Edits to a minibinder for a fungal RNase III domain protein

The target is an RNase III domain-containing protein from Cunninghamellaceae.

Target sequence: MLRTTCHRLLPSHVRSMSTFNAEAAATNLAISFKTPGILQQALTHRSYLQGSLPTNDRLQRLGNQVVRLAVCESGVKALGLQAQKHDLRNYITKYTDSAYLANQFDTLGLNDGLRFKAGTNGTPSLIKAKAFESVVGAICHDQGTKAAQEFVSSRLFK

Starting binder: MSETEVEAYVNEAGELKLRIDLSPEDVEKLAEILKEKGIKLSEEAQYYLDSVLDDIADYPEDYREVELNLNVNNDPEKAKKLIEIVKSLQ

Predicted complex (target, then binder):
Amino acid sequence: MLRTTCHRLLPSHVRSMSTFNAEAAATNLAISFKTPGILQQALTHRSYLQGSLPTNDRLQRLGNQVVRLAVCESGVKALGLQAQKHDLRNYITKYTDSAYLANQFDTLGLNDGLRFKAGTNGTPSLIKAKAFESVVGAICHDQGTKAAQEFVSSRLFK
Amino acid sequence: MSETEVEAYVNEAGELKLRIDLSPEDVEKLAEILKEKGIKLSEEAQYYLDSVLDDIADYPEDYREVELNLNVNNDPEKAKKLIEIVKSLQ
């Protein structure tokens, strides 16, 4: 009987790689980020590991402004330049609502990359909404405001 | 001059919310009053309010005016109480 260093006898501590692949996820979105790690950062809430990794706080602030700009522009186009203040405000509220943005985030195939401190009730809508805005912020930082607005328009105004 | 405004609306998910325009200082006062009066928000609404307070503390120059979109758990009586509290901040 011959014993070899057969790989099928390797100890069970050989681990499978089951981590989120940010490059593959970006490719599925047709986005090629130039800034290393920016998509993973966009998916990292400040609650994750007590904020010890780069968080999405600044990306979310940038993305919020881009989202609100794109929604406001869409609202003016849909309602006209004579739109009443209340009607435009309601339009903006509809498309910036955290539940709405969270639902749109679910369509991106990025949920497995979310990093946050888990609670008892699954992923809060606010975490997903901030992550959506952070992805928009990442696109804005990496590729400019026009690309970010186009992304928002393609996802929110179907 | 304070321009605190409050409006109730229902979002596309059928959730009753209050859209509240406040100064960042009045968000802090609102949170204190809710605690003092024992008015409980849902876990998700409390998480939202706490997140807004953290954002104000971390980025004060970005929050000269604040818009809260506060979920009231489809509870019209809680909404009325909150509207009264918000109006008292004017």

All structures and binding effects here are computed estimates, and none has been tested experimentally.

What does R19E+D55Q+Y63W do to the starting binder?

Result: Predicted binding is much weaker, and the model cannot place the mutant reliably. Originally, Arg19 on binder strand 2 hydrogen-bonds to target Asn90 and Thr93, Asp55 on helix 2 forms salt bridges with target Arg46 and Lys130, and loop residue Tyr63 touches target Arg61. Any of the edits could be responsible.

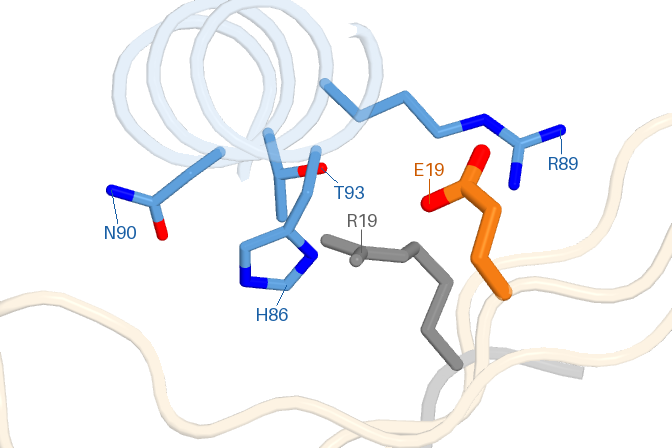
R19E near target His86, Arg89, Asn90 and Thr93, with the old side chain gray, the new one orange and target residues blue. Here and below, any dashes link polar atoms that lie close in one sampled model; only those that persist from model to model count as bonds in the text.

How does D21E+D62T+E67G compare with the start?

Result: Predicted binding is far weaker, with no dependable pose. Binder Asp21 (strand 2) and Glu67 (strand 3) normally pair with target Arg89, and loop residue Asp62 with target Arg61. Removing or shifting these acids probably undermines the charge match.

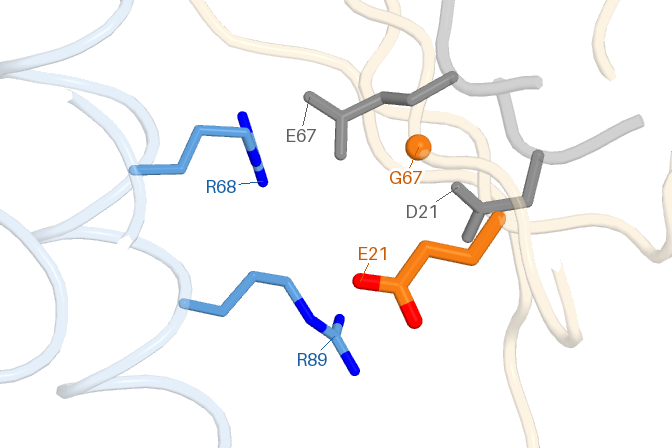
E67G and D21E with target Arg68 and Arg89.

What happens with S51Y, on binder helix 2?

Result: The mutant has much weaker predicted binding and an uncertain placement. The small Ser51 hydrogen-bonds to target Arg46 and Lys130, in a space that may be too tight for a ring.

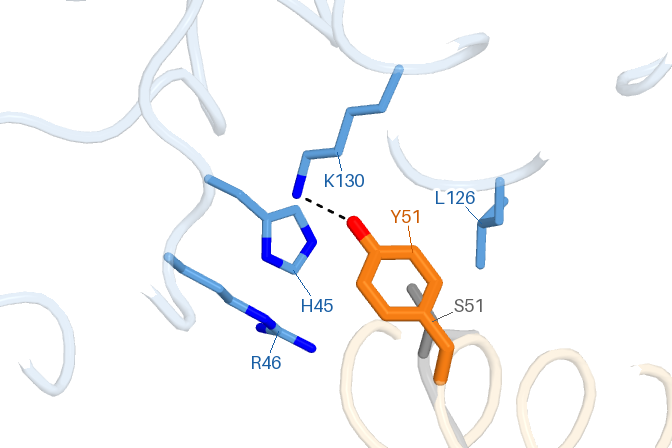
S51Y beside target His45, Arg46, Leu126 and Lys130.

What about R19N, on strand 2?

Result: Predicted binding is weaker. Binder Arg19 lies against the like-charged target Arg89 but reaches target Asn90 and Thr93. The shorter Asn19 hydrogen-bonds only to Arg89, and binder Tyr47 loses some packing elsewhere. Arginine's reach seems to outweigh the repulsion.

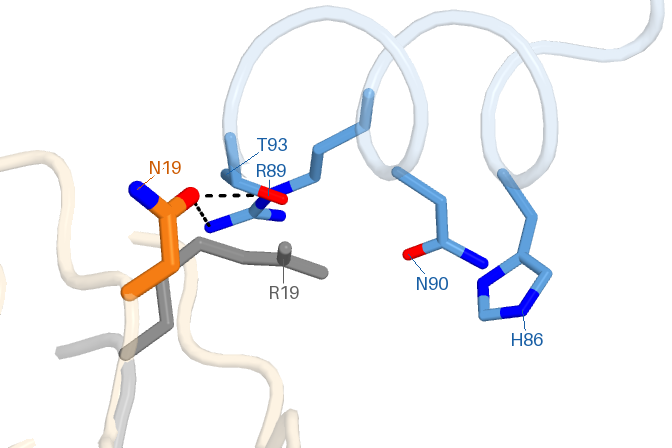
R19N with target His86, Arg89, Asn90 and Thr93.

How does D21R fare on the same strand?

Result: Far weaker binding is predicted, and no reliable complex emerges. The edit replaces binder Asp21's salt bridge partner for target Arg89 with a positive charge, which probably repels it.

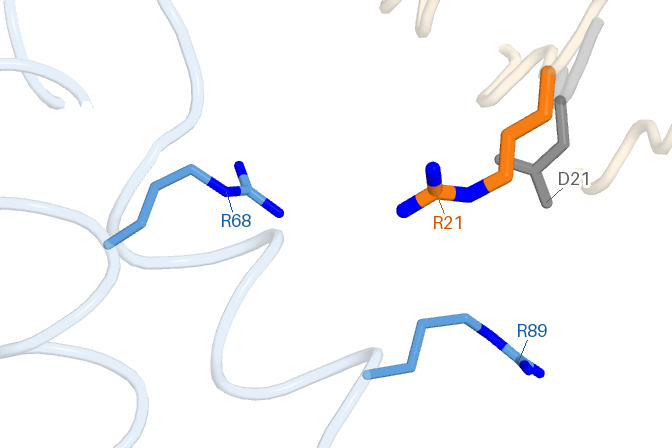
D21R near target Arg68 and Arg89.

What is the effect of Y9A, on strand 1?

Result: Predicted binding becomes much weaker, and the pose is unresolved. Binder Tyr9 rests on target Thr93, a surface that alanine's methyl group is probably too small to cover.

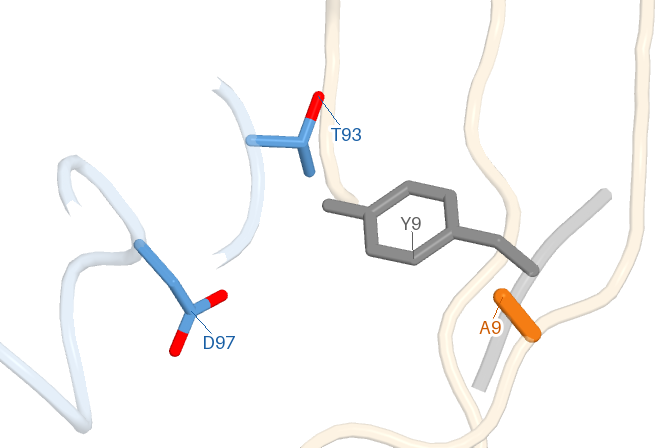
Y9A with target Thr93 and Asp97.

What follows from E12D+S51W+D55E?

Result: Predicted binding is again far weaker than the start's. In a binder loop, Asp12 still touches target Lys94 but lacks Glu12's salt bridge. Trp51 lies against target Lys130 without serine's hydrogen bonds, while Glu55 gives up pairing with target Arg46 and Lys130 and approaches the like-charged target Asp57. The losses fit the outcome, though blame cannot be divided.

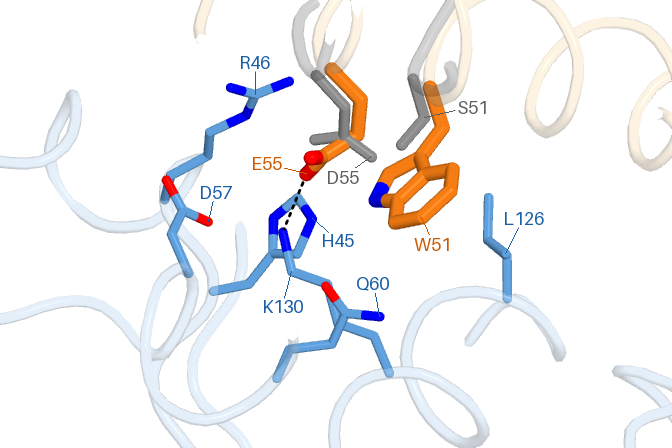
S51W and D55E among target His45, Arg46, Asp57, Leu126 and Lys130.

Where does Y47E, on helix 2, leave the binder?

Result: It leaves predicted binding much weaker. Binder Tyr47 covers target Pro124, Leu126 and Ile127, a nonpolar patch ill suited to a charge. Glu47 makes no lasting contact, and binder Ser51 and Asp55 also let go of target Lys130.

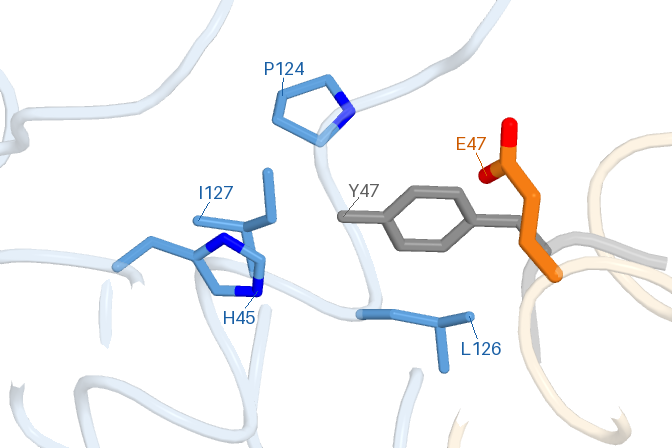
Y47E with target His45, Pro124, Leu126 and Ile127.

What does the loop edit Y63D do?

Result: Weaker binding is predicted. Binder Tyr63 stacks against and hydrogen-bonds to target Arg61. Asp63 makes no steady contact despite its complementary charge, perhaps because it is too short. Binder helix 2 also loses its hold on target Lys130.

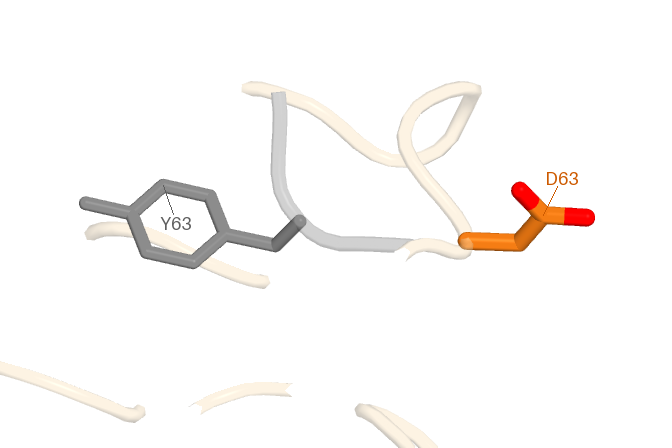
Y63D with the old binder laid onto the new pose, and no target residue close enough to draw.

How does the loop edit E12K fare?

Result: Predicted binding is stronger, and this mutant becomes the running best. Binder residue 12 gives up its salt bridge with target Lys94 but still packs there, and now also lies against target Tyr100. Lysine's long chain and positive tip suit an aromatic ring, which may explain the gain.

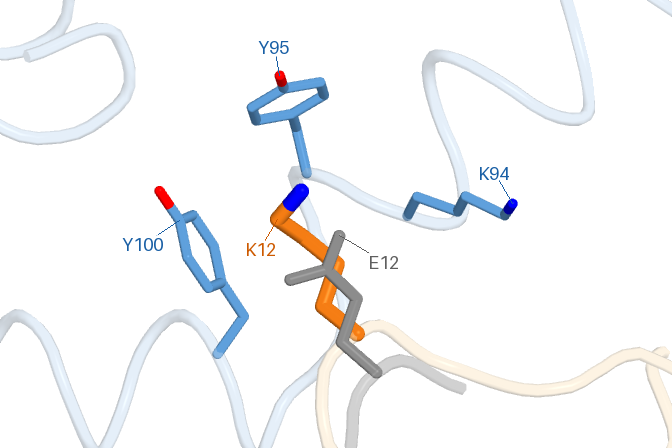
E12K with target Lys94, Tyr95 and Tyr100.

What does R64K do to the running best?

Result: It makes predicted binding stronger and is carried forward with E12K. Neither arginine nor lysine at this binder loop position touches the target consistently. Binder Glu43 gains a hydrogen bond to target Thr120, but the contacts offer no direct explanation.

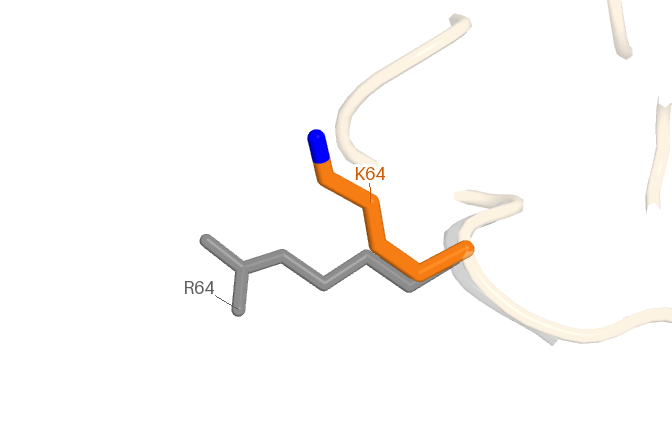
R64K, with no target residue near enough to be shown.

What about E44I, on helix 2?

Result: Predicted binding is much weaker than the running best's. Binder Glu44 hydrogen-bonds to target Ser125, including its backbone. Isoleucine cannot, and rests on target Leu126 instead, while binder Tyr47 slips off that leucine and target Pro124. Glutamate may help keep the helix in position.

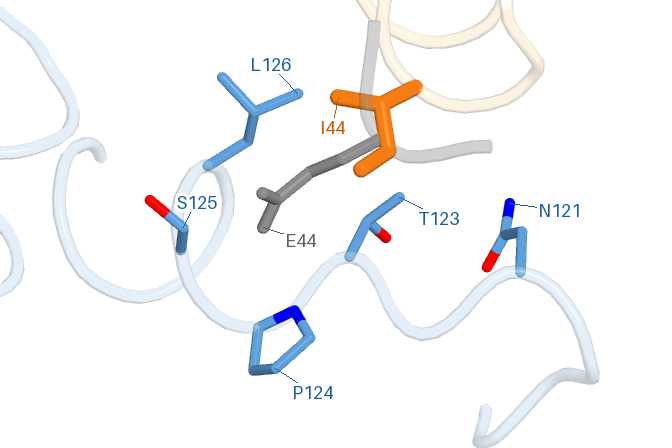
E44I near target Asn121, Thr123, Pro124, Ser125 and Leu126.

How does E7Y+E44D+E67D compare?

Result: Far weaker binding is predicted. On binder strand 1, Glu7 only grazes the target, whereas Tyr7 packs against target Arg89 and hydrogen-bonds to target Thr93. Binder residue 67 switches its salt bridge from target Arg89 to Arg68. The shorter Asp44 loses the hydrogen bonds to target Ser125, a plausible cause that this mutant does not isolate.

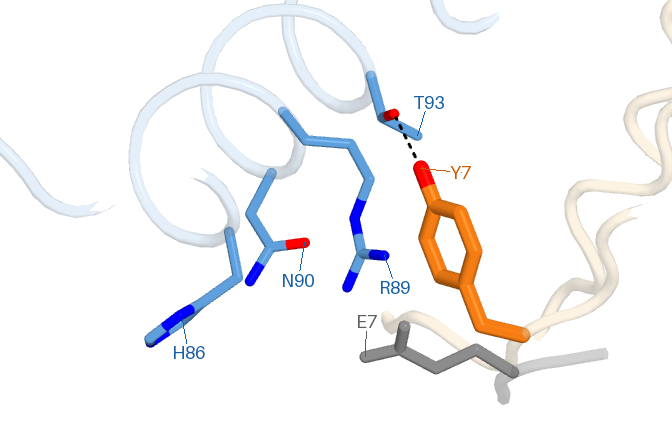
E7Y with target His86, Arg89, Asn90 and Thr93.

What happens with E7F+E43Y+N69Q?

Result: Predicted binding is stronger, so all three edits join the running best. Binder Phe7 packs against target Arg89, a natural partner for a ring. On helix 2, Tyr43 trades glutamate's hydrogen bond to target Thr120 for packing on target Asn121. On strand 3, where Asn69 only brushed target Thr93, the longer Gln69 touches target Asp97 and hydrogen-bonds to the backbone of target Thr96 and Ser98. No single edit can be credited.

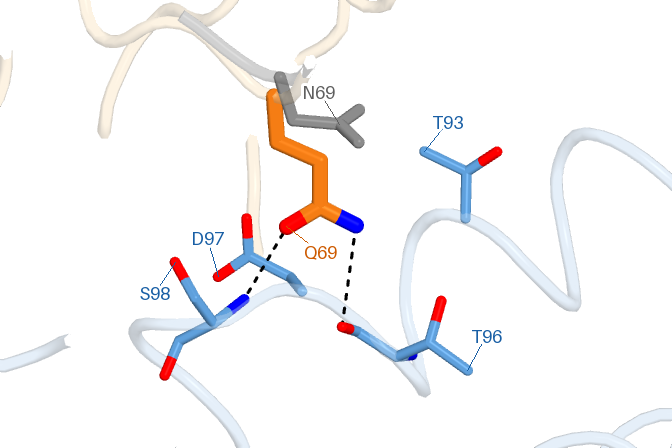
N69Q with target Thr93, Thr96, Asp97 and Ser98.

What does E67Q do on strand 3?

Result: Predicted binding is essentially unchanged, and the running best keeps Glu67. Its salt bridge with target Arg68 becomes a hydrogen bond from Gln67, suggesting that a neutral polar group suffices here.

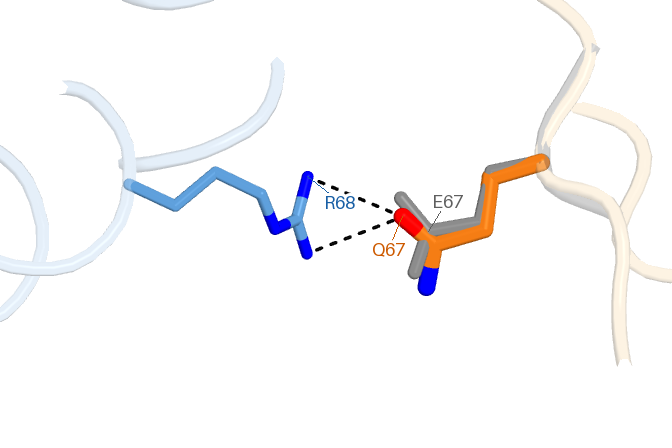
E67Q beside target Arg68.

How does E44M fare?

Result: The mutant's predicted binding is much weaker. In the running best, binder Glu44 touches target Pro124 and hydrogen-bonds to the backbone of target Ser125. Methionine keeps no stable contact, and binder Tyr47 loses target Ile127. As with isoleucine, the missing polar tip is a likely reason.

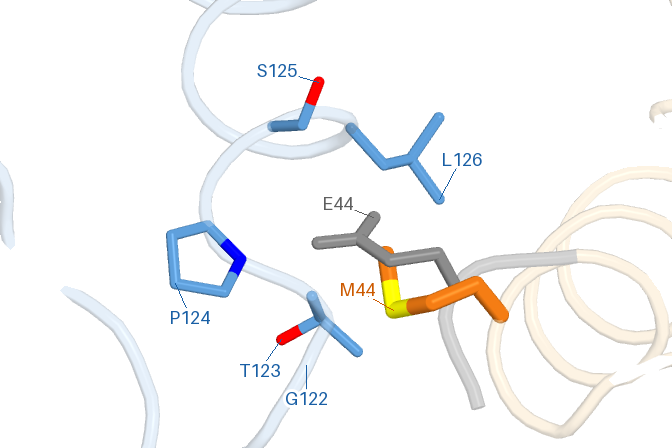
E44M near target Gly122, Thr123, Pro124, Ser125 and Leu126.

What is the effect of V10D+E44I+Y59I?

Result: Predicted binding is far weaker, with no trustworthy pose. Binder Val10, on strand 1, scarcely touches target Lys94, while loop residue Tyr59 packs against and hydrogen-bonds to target Asp57. Isoleucine cannot supply the side-chain hydrogen bonds of Tyr59 or Glu44. E44I was already costly alone, so the other edits' effects are unclear.

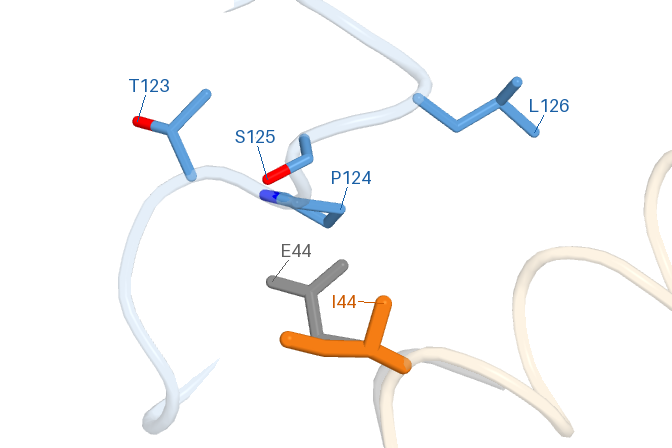
E44I with the mutant laid onto the earlier design's pose, near target Thr123, Pro124, Ser125 and Leu126.

The best design overall carries E7F+E12K+E43Y+R64K+N69Q. Its interface is modeled with confidence, and its predicted binding is much stronger than the start's.

Final binder: MSETEVFAYVNKAGELKLRIDLSPEDVEKLAEILKEKGIKLSYEAQYYLDSVLDDIADYPEDYKEVELQLNVNNDPEKAKKLIEIVKSLQ

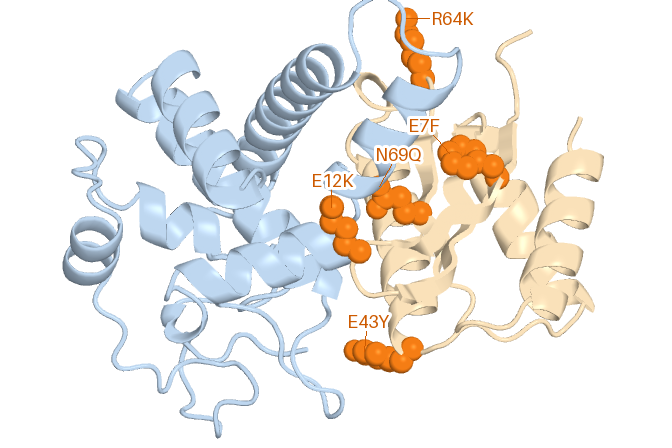
The final complex, with the target pale blue, the binder pale orange and the side chains that differ from the start as orange spheres.

What does this target want from a binder?

On binder helix 2, the predictions favor an aromatic Tyr47 over target Pro124, Leu126 and Ile127, with Glu44 hydrogen-bonding to target Ser125. Target Arg46 and Lys130 are served by a small, polar Ser51 and by Asp55, though Asp55 was changed only in combinations.

On the binder strands, they favor Tyr9 and the long Arg19 against target Thr93. In the loops, they favor Lys12 beside target Tyr100, Tyr63 at target Arg61 and, for unclear reasons, Lys64. Phe7, Tyr43 and Gln69 are supported as a group, and position 67 accepts glutamate or glutamine.

The predictions argue against nonpolar residues at binder position 44, rings at 51, arginine at 21 near target Arg89, and short or acidic replacements for the tyrosines at 9, 47 and 63.